# Substitutions in a minibinder against a tetratricopeptide repeat protein

The binder covers a mostly helical surface, where aromatic and aliphatic side chains lie among charged ones. This surface belongs to a Tetratrico peptide repeat group 5 domain-containing protein from Rhodobacterales, and the 93-residue minibinder meets it mainly through helices 1 and 3. All structures and binding effects here are computed rather than measured.

Target sequence: MTDLDAQLRAAHDSGDAPALVALYKQAALATKTPDARGFYLTHAFIFALETGHPETAGLRAQLVAMGRELTMSHP

Starting binder: SVKRRYGIVVFLIKRAKDGIKKAKKAKKQVDDKRKKKKIKKAIEEGEDYYEIIEELFDNLDEDSDDYEDTLKEIKGNLNKAMFAIARALMLAQ

Each candidate carries substitutions in the binder and is compared with the baseline, the best design so far.

## Q93→D

Q93, in the binder's terminal loop, hydrogen-bonds to target T31. What does a shorter, acidic side chain do here?

Result: Predicted affinity is higher, and D93 enters the baseline. Aspartate keeps the same partner, so the contacts alone do not explain the gain.

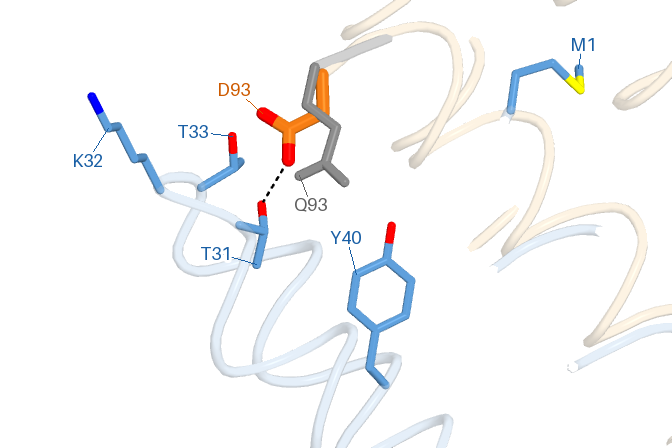
Q93→D near target T31, K32 and T33, with the old side chain gray, the new one orange and target residues blue. Throughout, dashed lines are the polar contacts of just the one model drawn; the text goes by what most predictions agree on, which may be fewer bonds.

## K22→I and F83→Y

K22 in helix 1 rests against target D35, while F83 in helix 3 lies on target L8, R9 and H12. What follows from removing a charge and adding a hydroxyl?

Result: The pair is predicted to be helpful, and both are kept. I22 still meets D35, while Y83 stays on R9 and H12 and hydrogen-bonds to target D5. That bond may contribute, but neither substitution is tested alone.

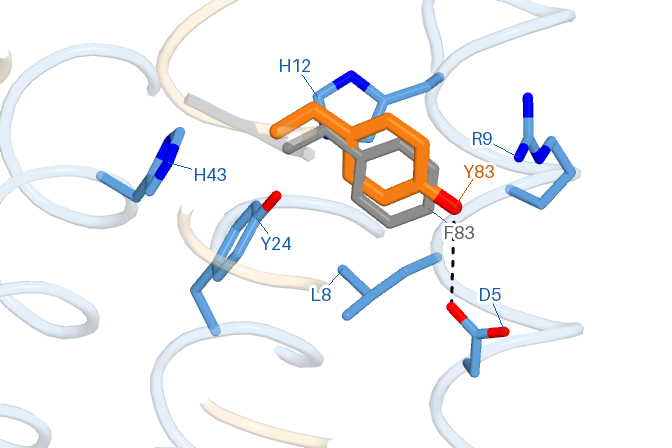
F83→Y beside target D5, L8, R9 and H12.

## L89→V

L89 in helix 3 sits against target A36, F39 and Y40. Can the smaller valine do the same job?

Result: Predicted affinity is lower, so leucine stays. V89 retains A36 and Y40 but loses F39, suggesting that leucine's length is needed to span this nonpolar patch.

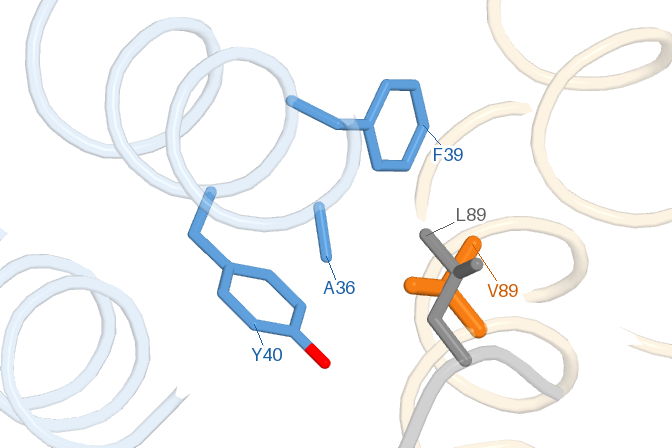
L89→V with target A36, F39 and Y40.

## R15→N and K75→R

R15 in helix 1 touches target T42, and K75 in helix 3 forms a salt bridge with target E50. How does a candidate changing both fare?

Result: Predicted affinity is much higher, and both join the baseline. N15 contacts target F39 and T42 and hydrogen-bonds to the F39 backbone and target R68. R75 keeps the salt bridge, and binder F11 gains target F45 and R68. Removing a positive charge near R68 may help, though the credit belongs to the pair.

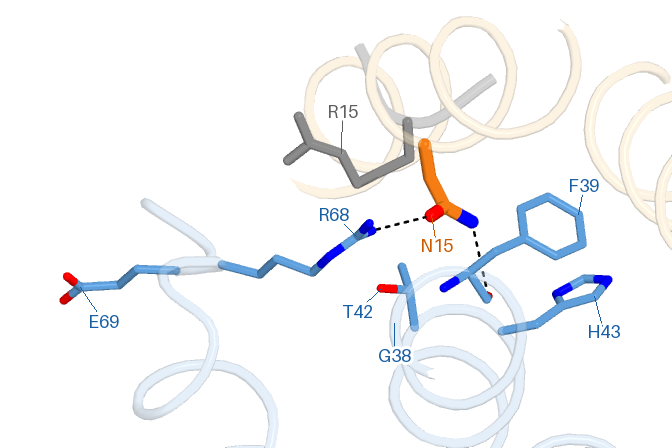
R15→N among target F39, T42, H43 and R68.

## R4→S and A86→N

R4 in helix 1 touches target L49 and M72 and hydrogen-bonds to the L49 backbone. A86 in helix 3 only grazes target Y24, F39 and Y40. Do small polar residues suit these sites?

Result: Together they are predicted to destabilize the complex and are dropped. N86 hydrogen-bonds to Y24, but S4 merely brushes M72, and binder Y83 loses its bond to target D5. The losses plausibly outweigh the gains.

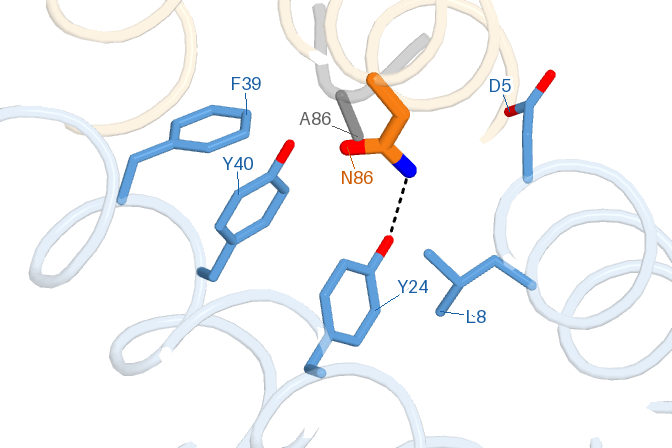
A86→N near target Y24, F39 and Y40.

## Y6→S and I22→Y

In helix 1, Y6 contacts target H74, and I22 contacts target D35 and A36. What happens when one site loses a ring and the other gains one?

Result: The combination is predicted to be harmful, and the baseline stands. Y22 keeps D35 and hydrogen-bonds to target R68, but S6 has no lasting partner. Binder R4 and F11 also lose contacts, which may add to the cost.

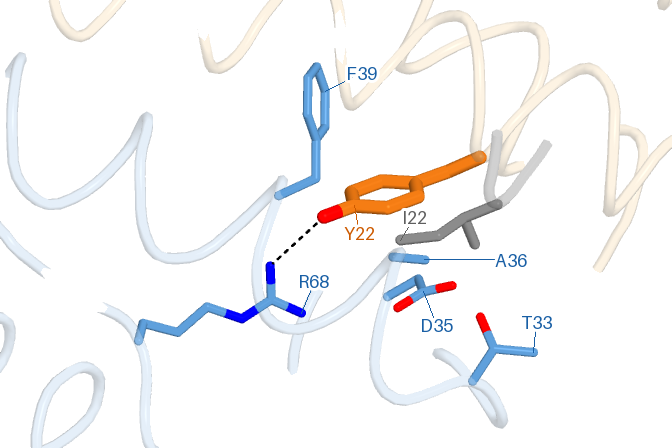
I22→Y with target D35, A36 and R68.

## G19→S

G19 in helix 1 scarcely reaches target F39. Does adding a small side chain matter?

Result: Predicted affinity is about the same, and glycine stays. S19 settles against F39, but contacts elsewhere are both gained and lost, perhaps cancelling out.

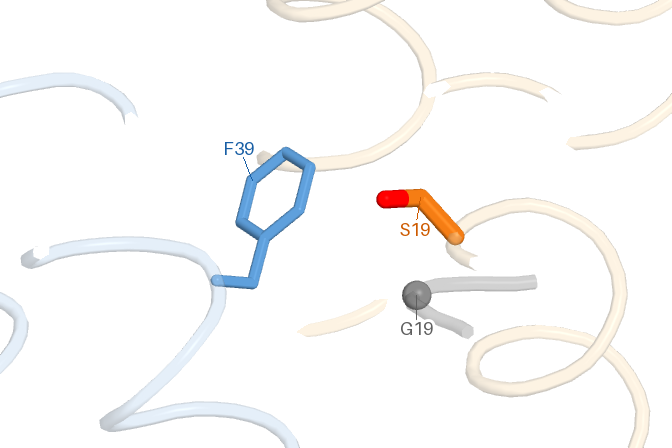
G19→S beside target F39.

## F11→K and N79→F

F11 in helix 1 nestles among target T42, F45, I46, R68, E69 and L70. N79 in helix 3 touches target F47. What do lysine and phenylalanine do in their places?

Result: Predicted affinity is much lower, and neither is kept. F79 meets target H43 and F47, but K11 only skims target E69 and M72. Replacing a well-packed ring with a charge is the likely cause, although this candidate does not isolate it.

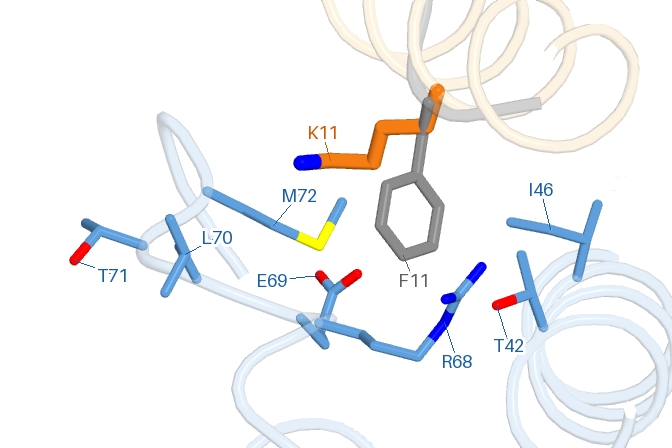
F11→K near target T42, I46, E69 and M72.

## M90→R

M90 in helix 3 lies against target L4, D5 and L8. Is a positive charge useful beside that aspartate?

Result: The substitution is predicted to be harmless but brings no clear gain, so methionine remains. R90 forms a salt bridge with D5 and a hydrogen bond to target T2. Losing L8, and binder Y83's bond to D5, may offset these.

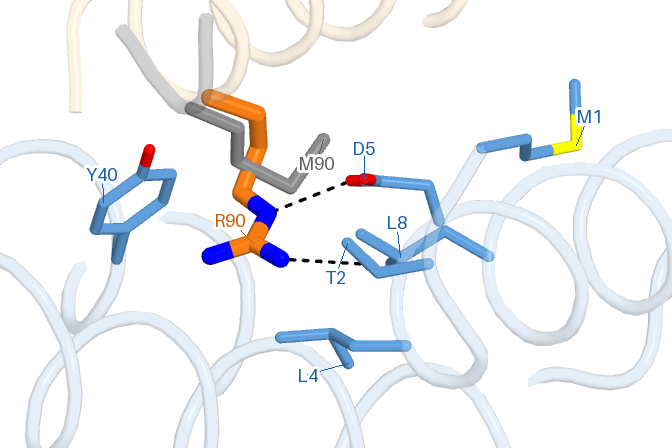
M90→R with target T2, L4, D5 and L8.

## N79→W

Binder N79 rests on target F47. How does a large aromatic residue fare here?

Result: Tryptophan is predicted to destabilize the complex and is discarded. It contacts target H12 instead of F47, possibly because it cannot fit where asparagine sits.

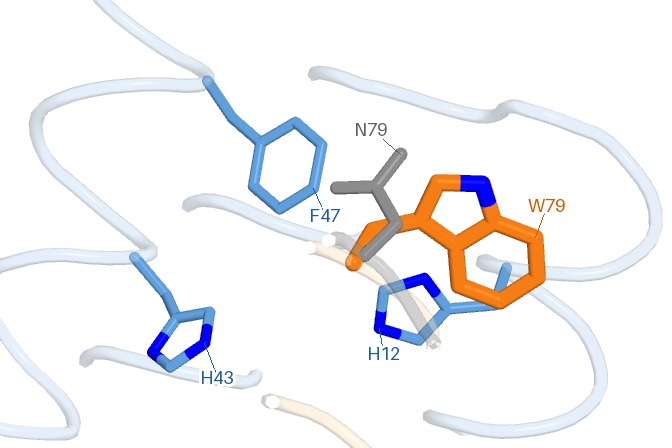
N79→W near target H12, H43 and F47.

## I85→W and A86→W

In helix 3, I85 contacts target F39, and A86 lightly touches target Y24, F39 and Y40. What do two tryptophans do against this aromatic patch?

Result: They are predicted to be very harmful, and the baseline holds. W85 keeps F39, and W86 reaches target L4, D5, L8 and Y40. However, binder L89 loses target A36, and binder M90 loses L4 and L8, suggesting that the rings crowd out their neighbours.

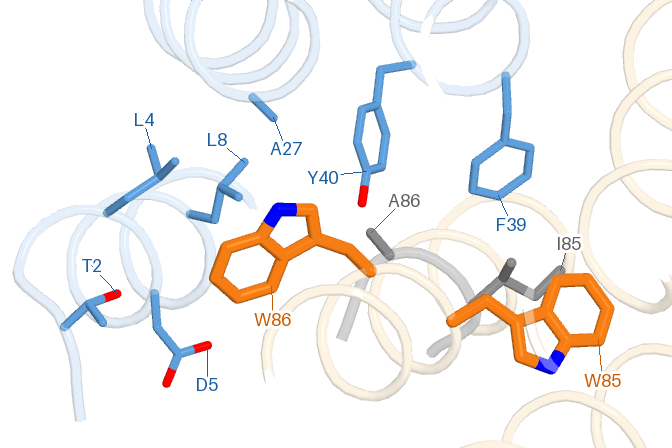
I85→W and A86→W with target L4, L8, F39 and Y40.

## M82→A

M82 in helix 3 leans on target F39 and H43. What is the effect of trimming it to a methyl group?

Result: Alanine is predicted to stabilize the complex and is carried forward. A82 touches only H43, but binder N15 gains a hydrogen bond to H43, and binder R87 forms a salt bridge with target D5. Less bulk may let the surrounding residues seat better.

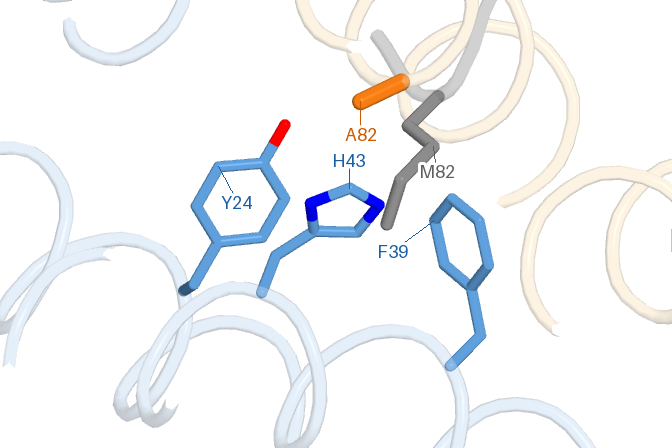
M82→A beside target Y24, F39 and H43.

## N15→I

Binder N15 now hydrogen-bonds to target H43, R68 and the F39 backbone. What happens with a nonpolar residue of similar size?

Result: Predicted affinity is essentially unchanged, and N15 stays. I15 lies on target F39 and T42 without those bonds, so they appear dispensable. Both residues are compact and uncharged, which may matter more.

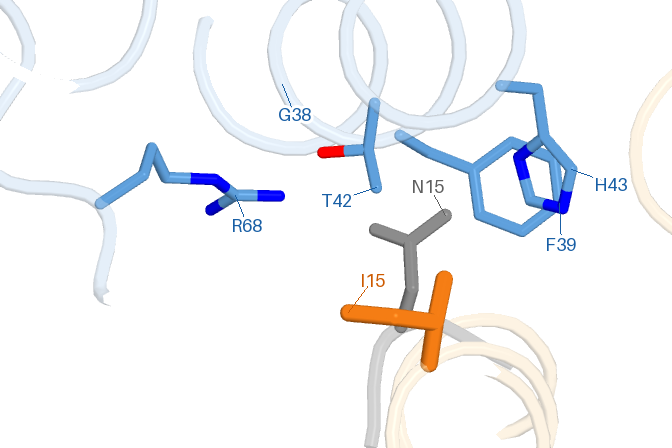
N15→I among target F39, T42, H43 and R68.

## I8→W

I8 in helix 1 sits on target I46 and L49. Does a larger hydrophobic residue suit this patch?

Result: Predicted affinity is lower, so I8 remains. W8 keeps both partners and adds target E50 and L70, while binder M90 loses target M1. These contacts do not readily explain the decline.

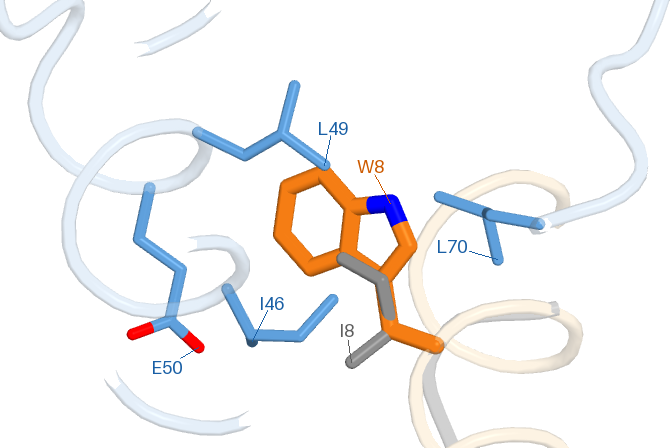
I8→W with target I46, L49, E50 and L70.

## I22→R and D93→P

Binder I22 touches target D35 and A36, while binder D93 hydrogen-bonds to target T31, T33 and the K32 backbone. How do arginine and proline compare?

Result: The pair is predicted to destabilize the complex greatly and is dropped. R22 forms a salt bridge with D35, but binder K25 loses its own, and P93 makes no stable contact. Proline lacks aspartate's hydrogen-bonding side chain, so release of the target loop is a plausible contributor.

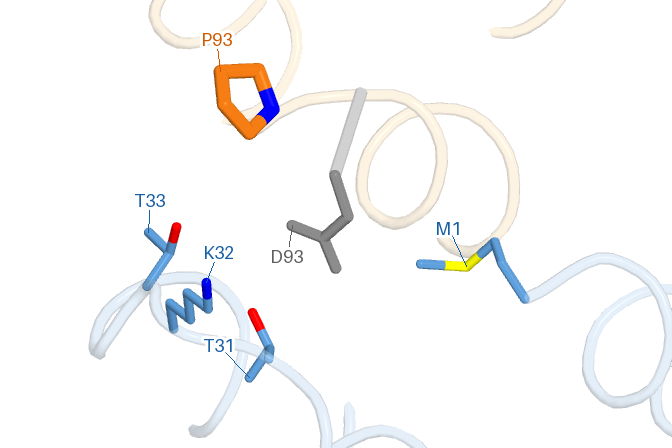
D93→P near target M1, T31, K32 and T33.

## K25→R

K25 in helix 1 forms a salt bridge with target D35. Does the type of positive side chain matter?

Result: The swap is predicted to be harmless, with no clear benefit, and lysine stays. R25 makes the same bridge, suggesting that either cation serves.

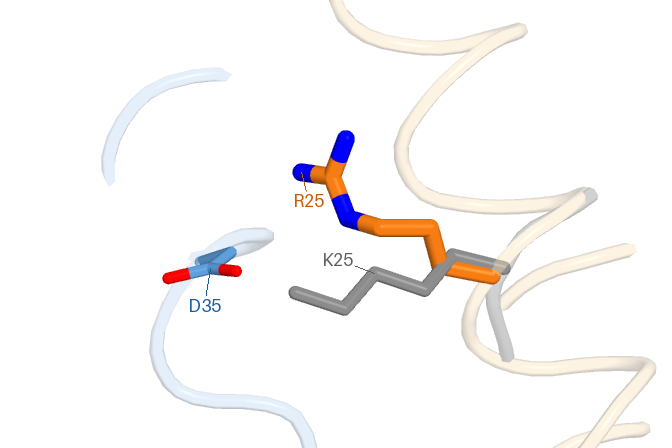
K25→R beside target D35.

## R4→M and M90→L

Binder R4 contacts target L49 and M72, and binder M90 contacts target M1, L4 and D5. What do methionine and leucine do at these opposite ends of the interface?

Result: Predicted affinity is about the same, leaving the baseline unchanged. M4 keeps M72, and L90 keeps L4 and D5, which may be enough packing at these edges.

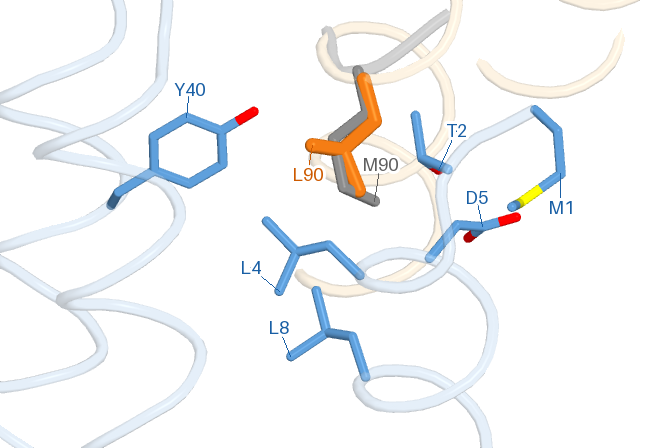
M90→L near target M1, L4 and D5.

## The resulting design

The best design carries R15→N, K22→I, K75→R, M82→A, F83→Y and Q93→D. Its predicted affinity is much higher than the starting binder's, and its interface is modelled with confidence.

Final binder: SVKRRYGIVVFLIKNAKDGIKIAKKAKKQVDDKRKKKKIKKAIEEGEDYYEIIEELFDNLDEDSDDYEDTLKEIRGNLNKAAYAIARALMLAD

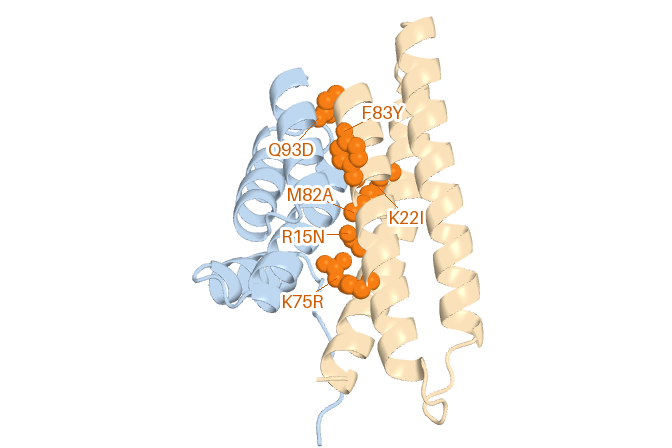
The final complex, with the target pale blue, the binder pale orange and side chains that differ from the start as orange spheres.

## What the target wants from a binder

The predictions favor a well-fitted hydrophobic core. Binder I8, F11 and L12 gather around target I46, while binder I85 and L89 cover target F39. Leucine is preferred to valine at binder position 89, and alanine to methionine at 82. Position 15 accepts asparagine or isoleucine, both compact and neutral.

Around this core, the predictions favor polar partners: binder D93 for the target's T31–T33 loop, cations at binder positions 25 and 75 for target D35 and E50, and binder Y83 and R87 for target D5. The gains involving binder N15, I22, R75 and Y83 come only from paired substitutions.

The predictions disfavor tryptophan at binder position 8, at 79, or at 85 and 86 together. Paired substitutions also caution against lysine at 11 and proline at 93. On this surface, a new contact is best judged alongside the contacts it displaces.